The target was nicotinamide-nucleotide amidase from Actinomycetes, or possibly one domain of it. The site consisted of a β-strand, the loop leading into it, nearby helices and the end of the chain.

Target sequence: MAPDRLDEDLANELLAKGLTVATAESCTAGLVAARLADRPGSSAYLVGGFVTYSNAAKISQLGVDADVLAEHGAVSEPVALAMARGARHRLETSFGISTTGVAGPGGGTPEKPVGLVHVAVSGPGGDAHLRLMLPGDRRRVRSDTVTELLRLLLDQARALP

Starting minibinder, 82 residues: METHENVKVIELPDNWVALKYKRKDGIEVSRYLEIESIKLKEEENIVEAYAKGVKSKPAFAQRPSKKAVDEVKKIVEKARSQ

The predicted pose of the binder on its target:
Amino acid sequence: MAPDRLDEDLANELLAKGLTVATAESCTAGLVAARLADRPGSSAYLVGGFVTYSNAAKISQLGVDADVLAEHGAVSEPVALAMARGARHRLETSFGISTTGVAGPGGGTPEKPVGLVHVAVSGPGGDAHLRLMLPGDRRRVRSDTVTELLRLLLDQARALP
Amino acid sequence: METHENVKVIELPDNWVALKYKRKDGIEVSRYLEIESIKLKEEENIVEAYAKGVKSKPAFAQRPSKKAVDEVKKIVEKARSQ
Repeated sequence: MAPDRLDEDLANELLAKGLTVATAESCTAGLVAARLADRPGSSAYLVGGFVTYSNAAKISQLGVDADVLAEHGAVSEPVALAMARGARHRLETSFGISTTGVAGPGGGTPEKPVGLVHVAVSGPGGDAHLRLMLPGDRRRVRSDTVTELLRLLLDQARALP
Repeated sequence: METHENVKVIELPDNWVALKYKRKDGIEVSRYLEIESIKLKEEENIVEAYAKGVKSKPAFAQRPSKKAVDEVKKIVEKARSQ
């Protein structure tokens, strides 16, 4: 899929099926919602979102289980899924979509290096998750995260009747 | 339709399943689906996953490992038993 068609194809799919989206963002800090909002007419499917940069915000705003956060850390598949489900539940949308990762230049560990990002989509057809290892600097990691998450969302939306 | 090699199948509570695989570009994927959304085509050695309520085209298809074929059969039979 050409990058310039992703945003258009996603908008058309969501509109055609009457589907709505809530975002739950950590490392992207609002870039997912902003990219969705760049298209005129996005208010028909973009309901809202959460920027939960701290663990406390993930718990209080999205209902992420404190024990899950303690066991797996914020940059993990279970937390990405919980964030997406939390946004979906709180805003009563068709989809919840999430990002959590290490965008750099600091903050990495050997187990969770810079460029590690987890993204998730929770929806009527079930849930989906990607573990990404993204190259480049902080800006590239954050922007590529948005692109891959929206590709995942489009795939999930296309799979619905 | 995308086909993925060596998908791992994990049974989950409440008739859900996790399908875990790696895309051609190396990205690790997990999908969490209700078991009724899975069809095993044994002659073709393909596991298909359908979105809930979709029957005409699978959302994803893949070739299970030999070990995974037995697990898929058990999971599907358990979920669809009467």

All structures and binding effects described here were computed, and none was measured.

At the start, the binder's third strand paired with the target's strand, with backbone hydrogen bonds from Glu28, Ser30 and Tyr32 to target Arg131, His129 and Asp127, respectively. Binder Ile27 and Val29 rested against target leucines, while binder Lys20, Ser30 and Tyr32 converged on target Glu77. Each round made replacements in the incumbent, meaning the best design so far.

Round 1 combined I27L and E28R in the third strand. Ile27 had rested against target Leu130 and Leu132, and Glu28 had formed a salt bridge with target Arg131. The variant showed a large loss in predicted affinity and was dropped. It could not be placed reliably on the target, so its contacts were unknown. Repulsion between the arginines was a reasonable suspect, though the leucine may also have contributed.

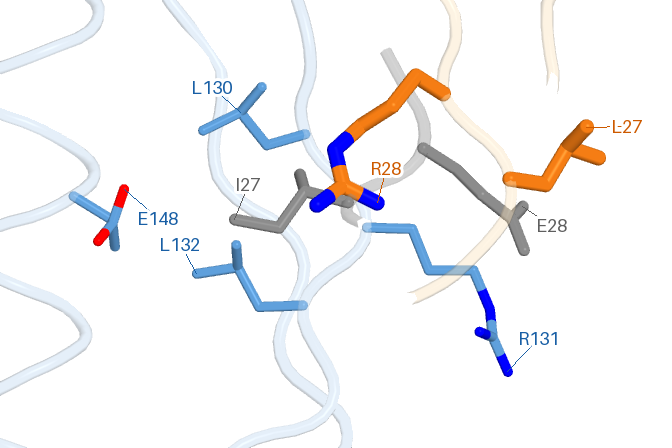
E28R and I27L laid onto the earlier pose near target Leu130, Arg131 and Leu132, with old side chains gray, new ones orange and target residues blue. Dashes in these pictures mark polar contacts in a single prediction; the text goes by what most predictions agree on, which may be fewer bonds.

Round 2 tried P64A, at a loop proline with no steady hold on the target. With alanine in place, the binder was predicted to bind far better, and it became the incumbent. Ala64 made no steady contact either, but binder Lys57 gained a hydrogen bond to the backbone of target Arg158. Removing proline's constraint may have let the nearby chain settle differently.

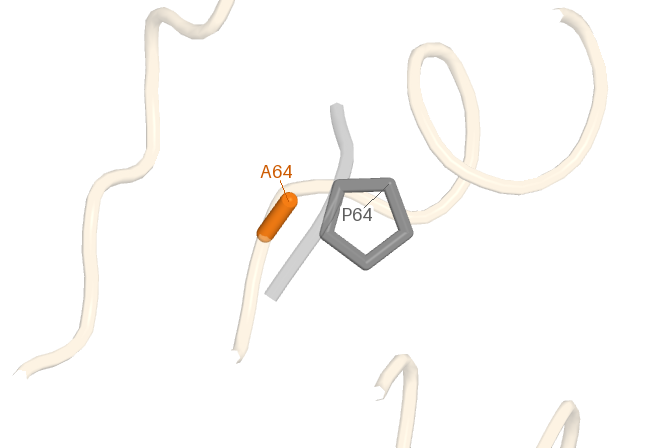
P64A, with the old binder laid onto the new pose and no target residue close enough to draw.

Round 3 paired V29L with L33R in the third strand, where Val29 had leaned on target Leu130 and Leu33 had grazed target Gly125. Together they gave a severely compromised predicted affinity and were discarded. No trustworthy pose emerged. Leucine favors strands less than valine does, and arginine put a charge in a hydrophobic residue's place, so either could have disturbed the pairing strand.

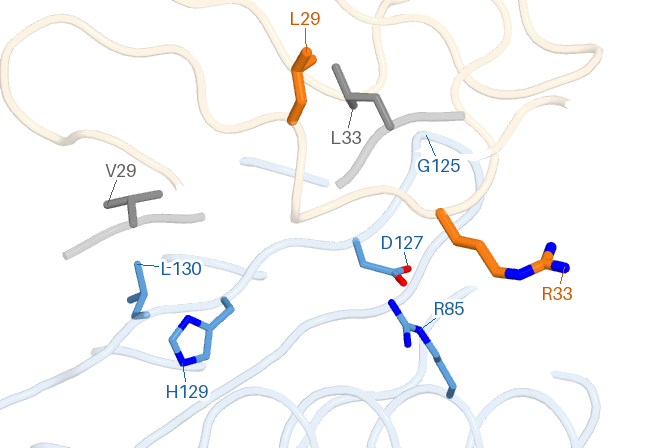
V29L and L33R laid onto the earlier pose, with target Arg85, Gly125, Asp127, His129 and Leu130.

Round 4 made A49S in the fifth strand, where alanine had no persistent target contact. The result was a large predicted loss, and the incumbent stayed. Serine had no persistent contact either, so the interface offered no explanation.

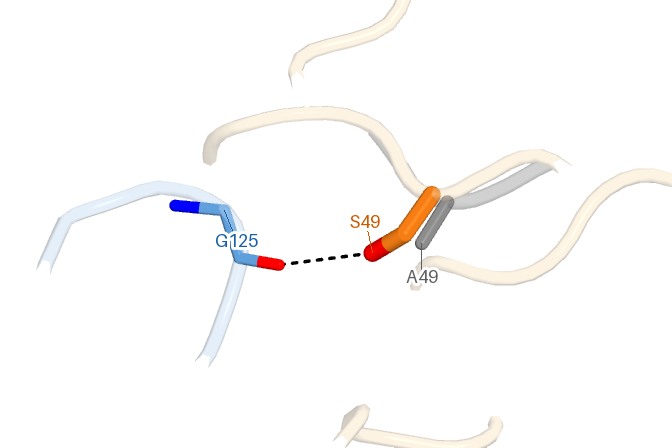
A49S beside target Gly125.

Round 5 joined K20R, in the second strand, with I27L. Lys20 had formed a salt bridge with target Glu77, and Ile27 had touched target Leu130 and Leu132. With both replacements, the binder was expected to bind far worse, and neither was kept. Arg20 lost the bridge, Leu27 held only Leu132, and binder Glu28 stopped packing against target Arg131. A new salt bridge from binder Arg23 to target Glu148 evidently did not compensate. Charge and hydrophobicity were preserved, which suggested that shape mattered at one or both positions.

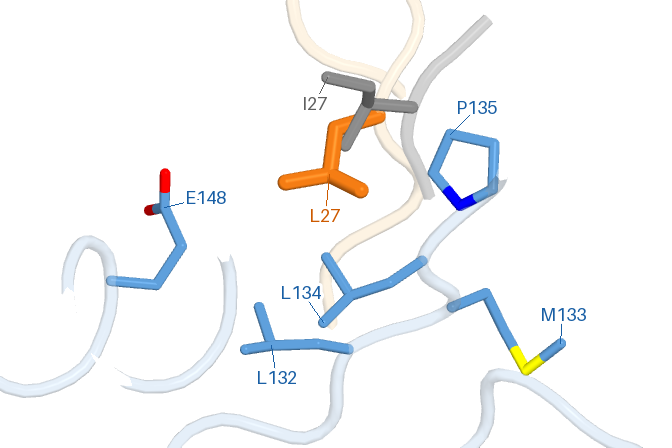
I27L, with the old binder laid onto the new pose, near target Leu132, Leu134 and Glu148.

Round 6 tested A51D, at a loop alanine lying against target Pro124. Introduced into the binder, it sharply reduced computed affinity and was rejected. Asp51 still touched the proline, but binder Val54 lost contact with target Pro161. A carboxylate is costly to shield from water, and placing one against a nonpolar ring may have shifted the loop.

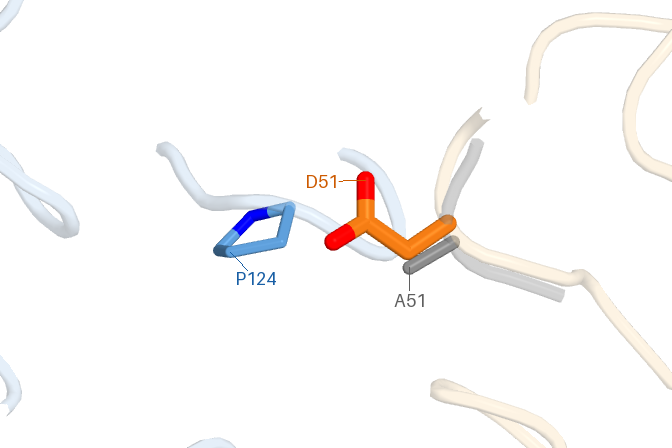
A51D beside target Pro124.

Round 7 brought E28D and A59P. Glu28 had engaged target Arg131, while Ala59, in the sixth strand, had brushed target Gly125, Ala159 and Leu160. Predicted affinity fell steeply, leaving the incumbent unchanged. Asp28 retained the backbone bond, packing and salt bridge, and Pro59 settled against target Ala159, but binder Lys57 lost its bond to target Arg158. Proline may have distorted that stretch of backbone, although the shorter acid could not be ruled out.

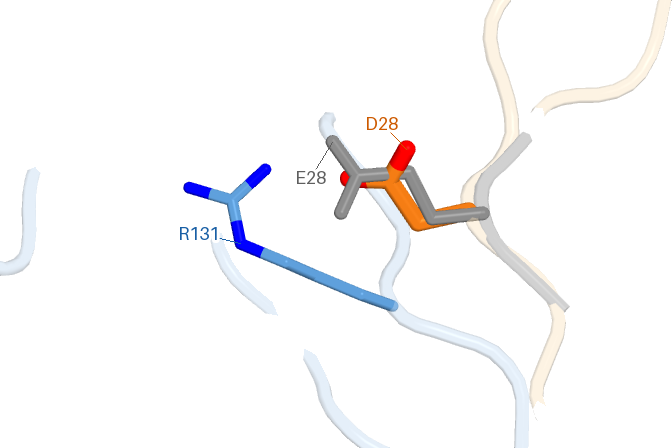
E28D beside target Arg131.

Round 8 introduced I27Y and K57W. Ile27 had spanned the two target leucines. Lys57, in a loop near target Lys17, had hydrogen-bonded to the target backbone at Arg158 and Leu160 and lain along Leu160 and Pro161. With these aromatics in place, modelled binding was far weaker, and both were dropped. Tyr27 touched target Leu132 and Glu148 but not Leu130, Trp57 kept only Pro161, and binder Arg23 again bridged to Glu148. Losing either the leucine contact or lysine's hydrogen bonds could have been responsible.

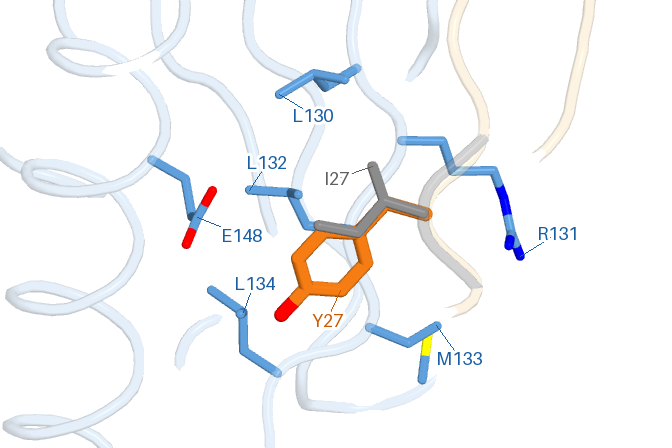
I27Y among target Leu130, Leu132, Leu134 and Glu148.

Round 9 tried Q62M in the sixth strand, where glutamine had no regular partner on the target. The replacement improved predicted affinity and joined P64A in the incumbent. Methionine found no partner either, and binder Tyr32 lost its packing against target Glu77, so the contacts did not explain the gain. An effect within the binder's own fold was possible.

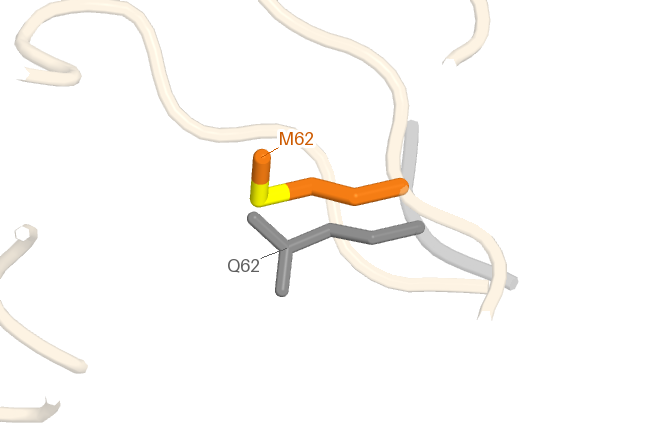
Q62M, with no target residue near enough to draw.

Round 10 combined E34P in the third strand with A79Y in the helix. Neither original residue had steadily touched the target. The variant showed a predicted affinity gain, and both replacements were carried forward. Pro34 grazed target Gly126, while Tyr79 stayed off the interface. Binder Trp16 and Lys57 recovered packing against target Gly126 and Leu160, respectively, which had lapsed along the way. Proline might have stiffened the backbone, or tyrosine might have supported the fold, but their effects were not separated.

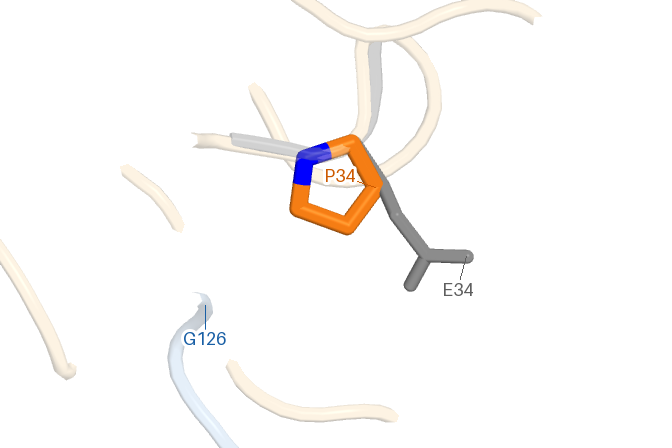
E34P beside target Gly126.

Round 11 made K20L and S56H. Lys20 had paired with target Glu77, and loop residue Ser56 had just reached target Pro161. Carrying both, the binder was predicted to bind much worse, so the incumbent stood. His56 packed against the proline, but Leu20 had no steady contact, and the packing recovered in the previous round disappeared. Leucine cannot form a salt bridge, which probably accounted for some of the loss.

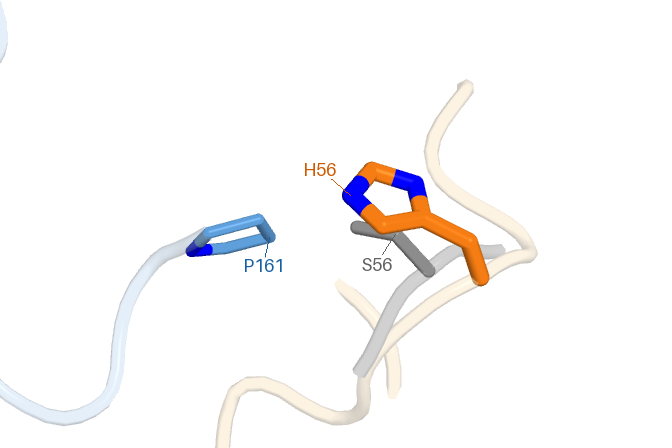
S56H beside target Pro161.

Round 12 coupled K20Q, at the same salt-bridging lysine, with P58L, at a loop proline that had skimmed target Ala159. The pair badly compromised computed affinity and was set aside. Gln20 only brushed target Glu77, and Leu58 lightly touched target Ala159, Leu160 and Pro161. Binder Val54 left Pro161, while binder Lys57 moved away from target Lys17 and lost its bond to target Arg158. Both the missing charge and the altered loop were plausible causes.

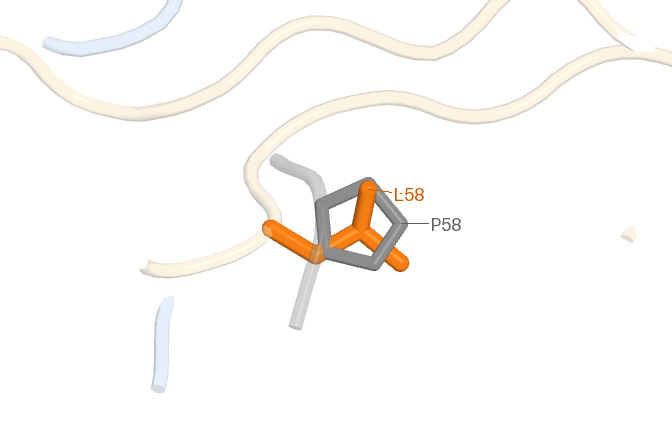
P58L, with no target residue close enough to draw.

Round 13 changed that lightly contacting proline alone, as P58V. The outcome was a large predicted loss, and proline stayed. Valine made the same glancing contacts as leucine had, and binder Val54 and Lys57 lost the same interactions, although binder Lys52 gained a backbone hydrogen bond with target Pro124. This suggested that the rigid ring of Pro58 served mainly to position its neighbors.

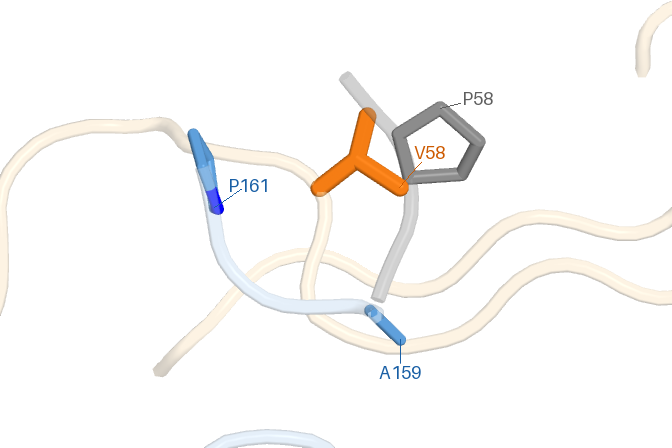
P58V near target Ala159 and Pro161.

Round 14 repeated A49S, now alongside Q62M, E34P and A79Y, with Ala49 still lacking a steady target contact. With serine in place, the binder was expected to bind about the same, and the incumbent was retained. Ser49 just grazed target Gly125. The contrast with round 4 suggested that the cost of this hydroxyl depended on the surrounding sequence.

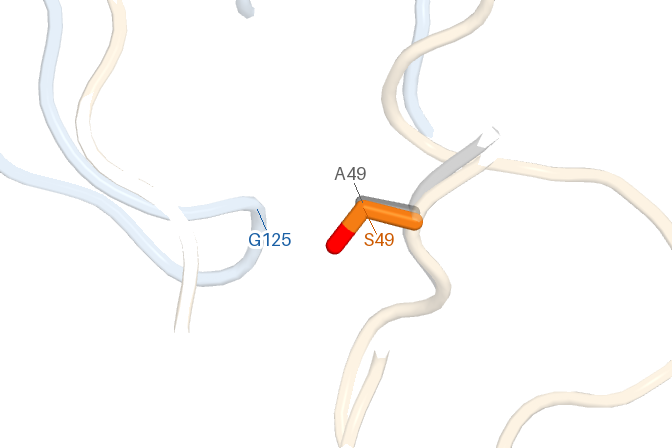
A49S near target Gly125.

Round 15 placed E28R and R31K in the third strand. Glu28 had bridged to target Arg131, and Arg31 had rested on target Ala128 while hydrogen-bonding to target Gln156. These replacements gave a far lower predicted affinity and were not kept. Lys31 preserved both contacts. Arg28 kept its backbone bond and packing, but now set a positive charge beside Arg131. Binder Ala51 and Lys57 also lost packing against target Pro124 and Leu160. Charge reversal was the likeliest cause, consistent with round 1, though E28R was never tested alone.

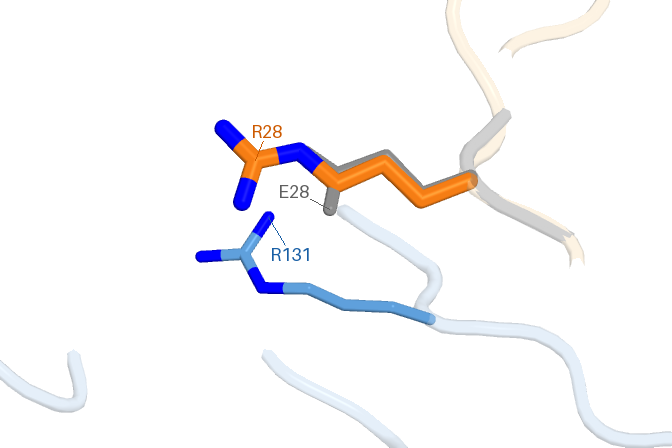
E28R beside target Arg131.

Round 16 tried P34M with A59G. Pro34 had grazed target Gly126, and Ala59 had lightly touched target Gly125, Ala159 and Leu160. The variant suffered a large loss in modelled affinity and was dropped. Met34 made no steady contact, Gly59 brushed only Ala159, and binder Lys57 stopped packing against Leu160. Both replacements allowed more backbone freedom, which may have made the bound shape harder to hold.

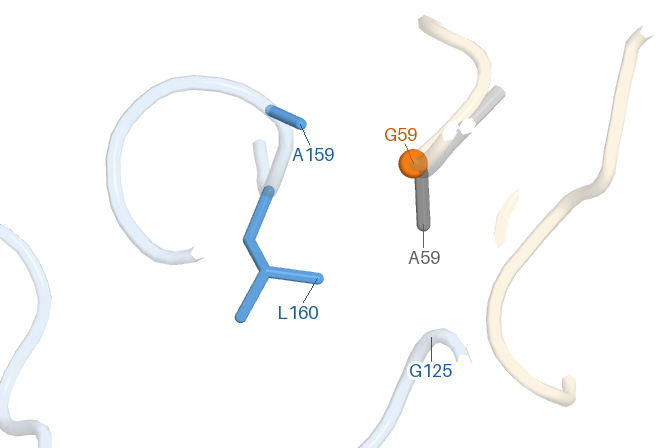
A59G near target Gly125, Ala159 and Leu160.

Round 17 tested K20N alone, at the lysine paired with target Glu77. With asparagine there, the binder was predicted to bind far worse, and lysine remained. Asn20 had no steady target contact, and binder Trp16 and Lys57 lost their packing against target Gly126 and Leu160. The short, neutral amide presumably lacked both the reach and the charge for Glu77.

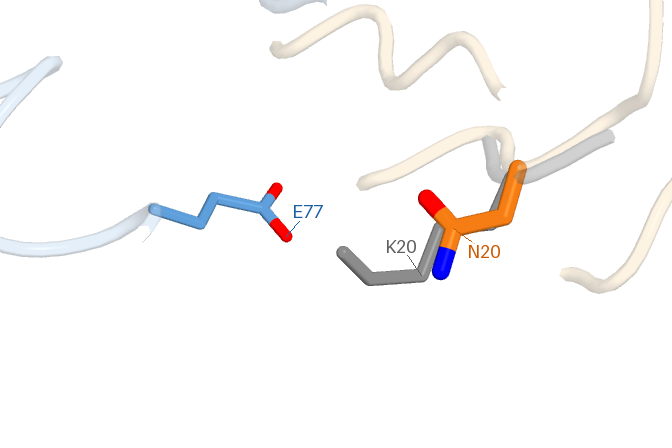
K20N near target Glu77.

The best design overall was the one from round 10, carrying E34P, Q62M, P64A and A79Y. It was predicted to bind far better than the starting design, with a confidently modelled interface.

Final sequence: METHENVKVIELPDNWVALKYKRKDGIEVSRYLPIESIKLKEEENIVEAYAKGVKSKPAFAMRASKKAVDEVKKIVEKYRSQ

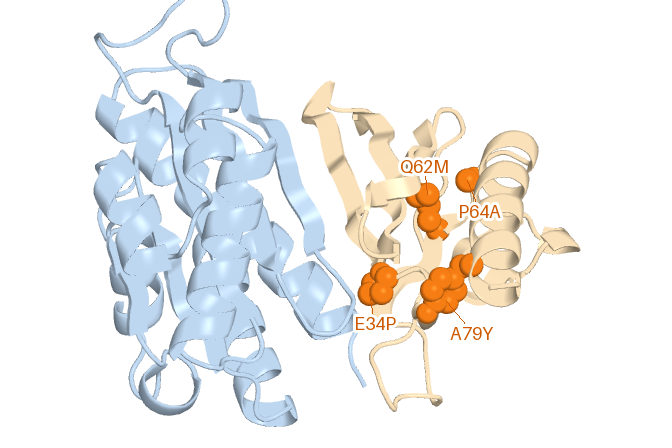
The whole final complex, with the target pale blue, the binder pale orange and side chains that differ from the start as orange spheres.

Against this target, the predictions favored a binder strand paired through its backbone with target Asp127, His129 and Arg131. Along it, they favored β-branched Ile27 and Val29 against the target leucines and glutamate at 28 opposite Arg131. Binder Ser30 and Tyr32 supplied hydrogen bonds to target Glu77, and Arg31 supplied one to target Gln156. Lysine was preferred at binder position 20, where every alternative tried, even arginine, lost the Glu77 salt bridge, though only asparagine was tested alone.

Beside the strand, the favored design set binder Trp16 against target Gly126 and Asp127, small nonpolar Ala51 against target Pro124, and Val54 against target Pro161. Binder Lys57 bonded to the backbone near the target's C-terminus, apparently positioned by Pro58. The predictions argued against a positive charge at binder position 28, an acid at 51, and replacing Lys20 or Pro58. All the predicted gains came at positions with no steady target contact beforehand, with the main contact residues left as they were.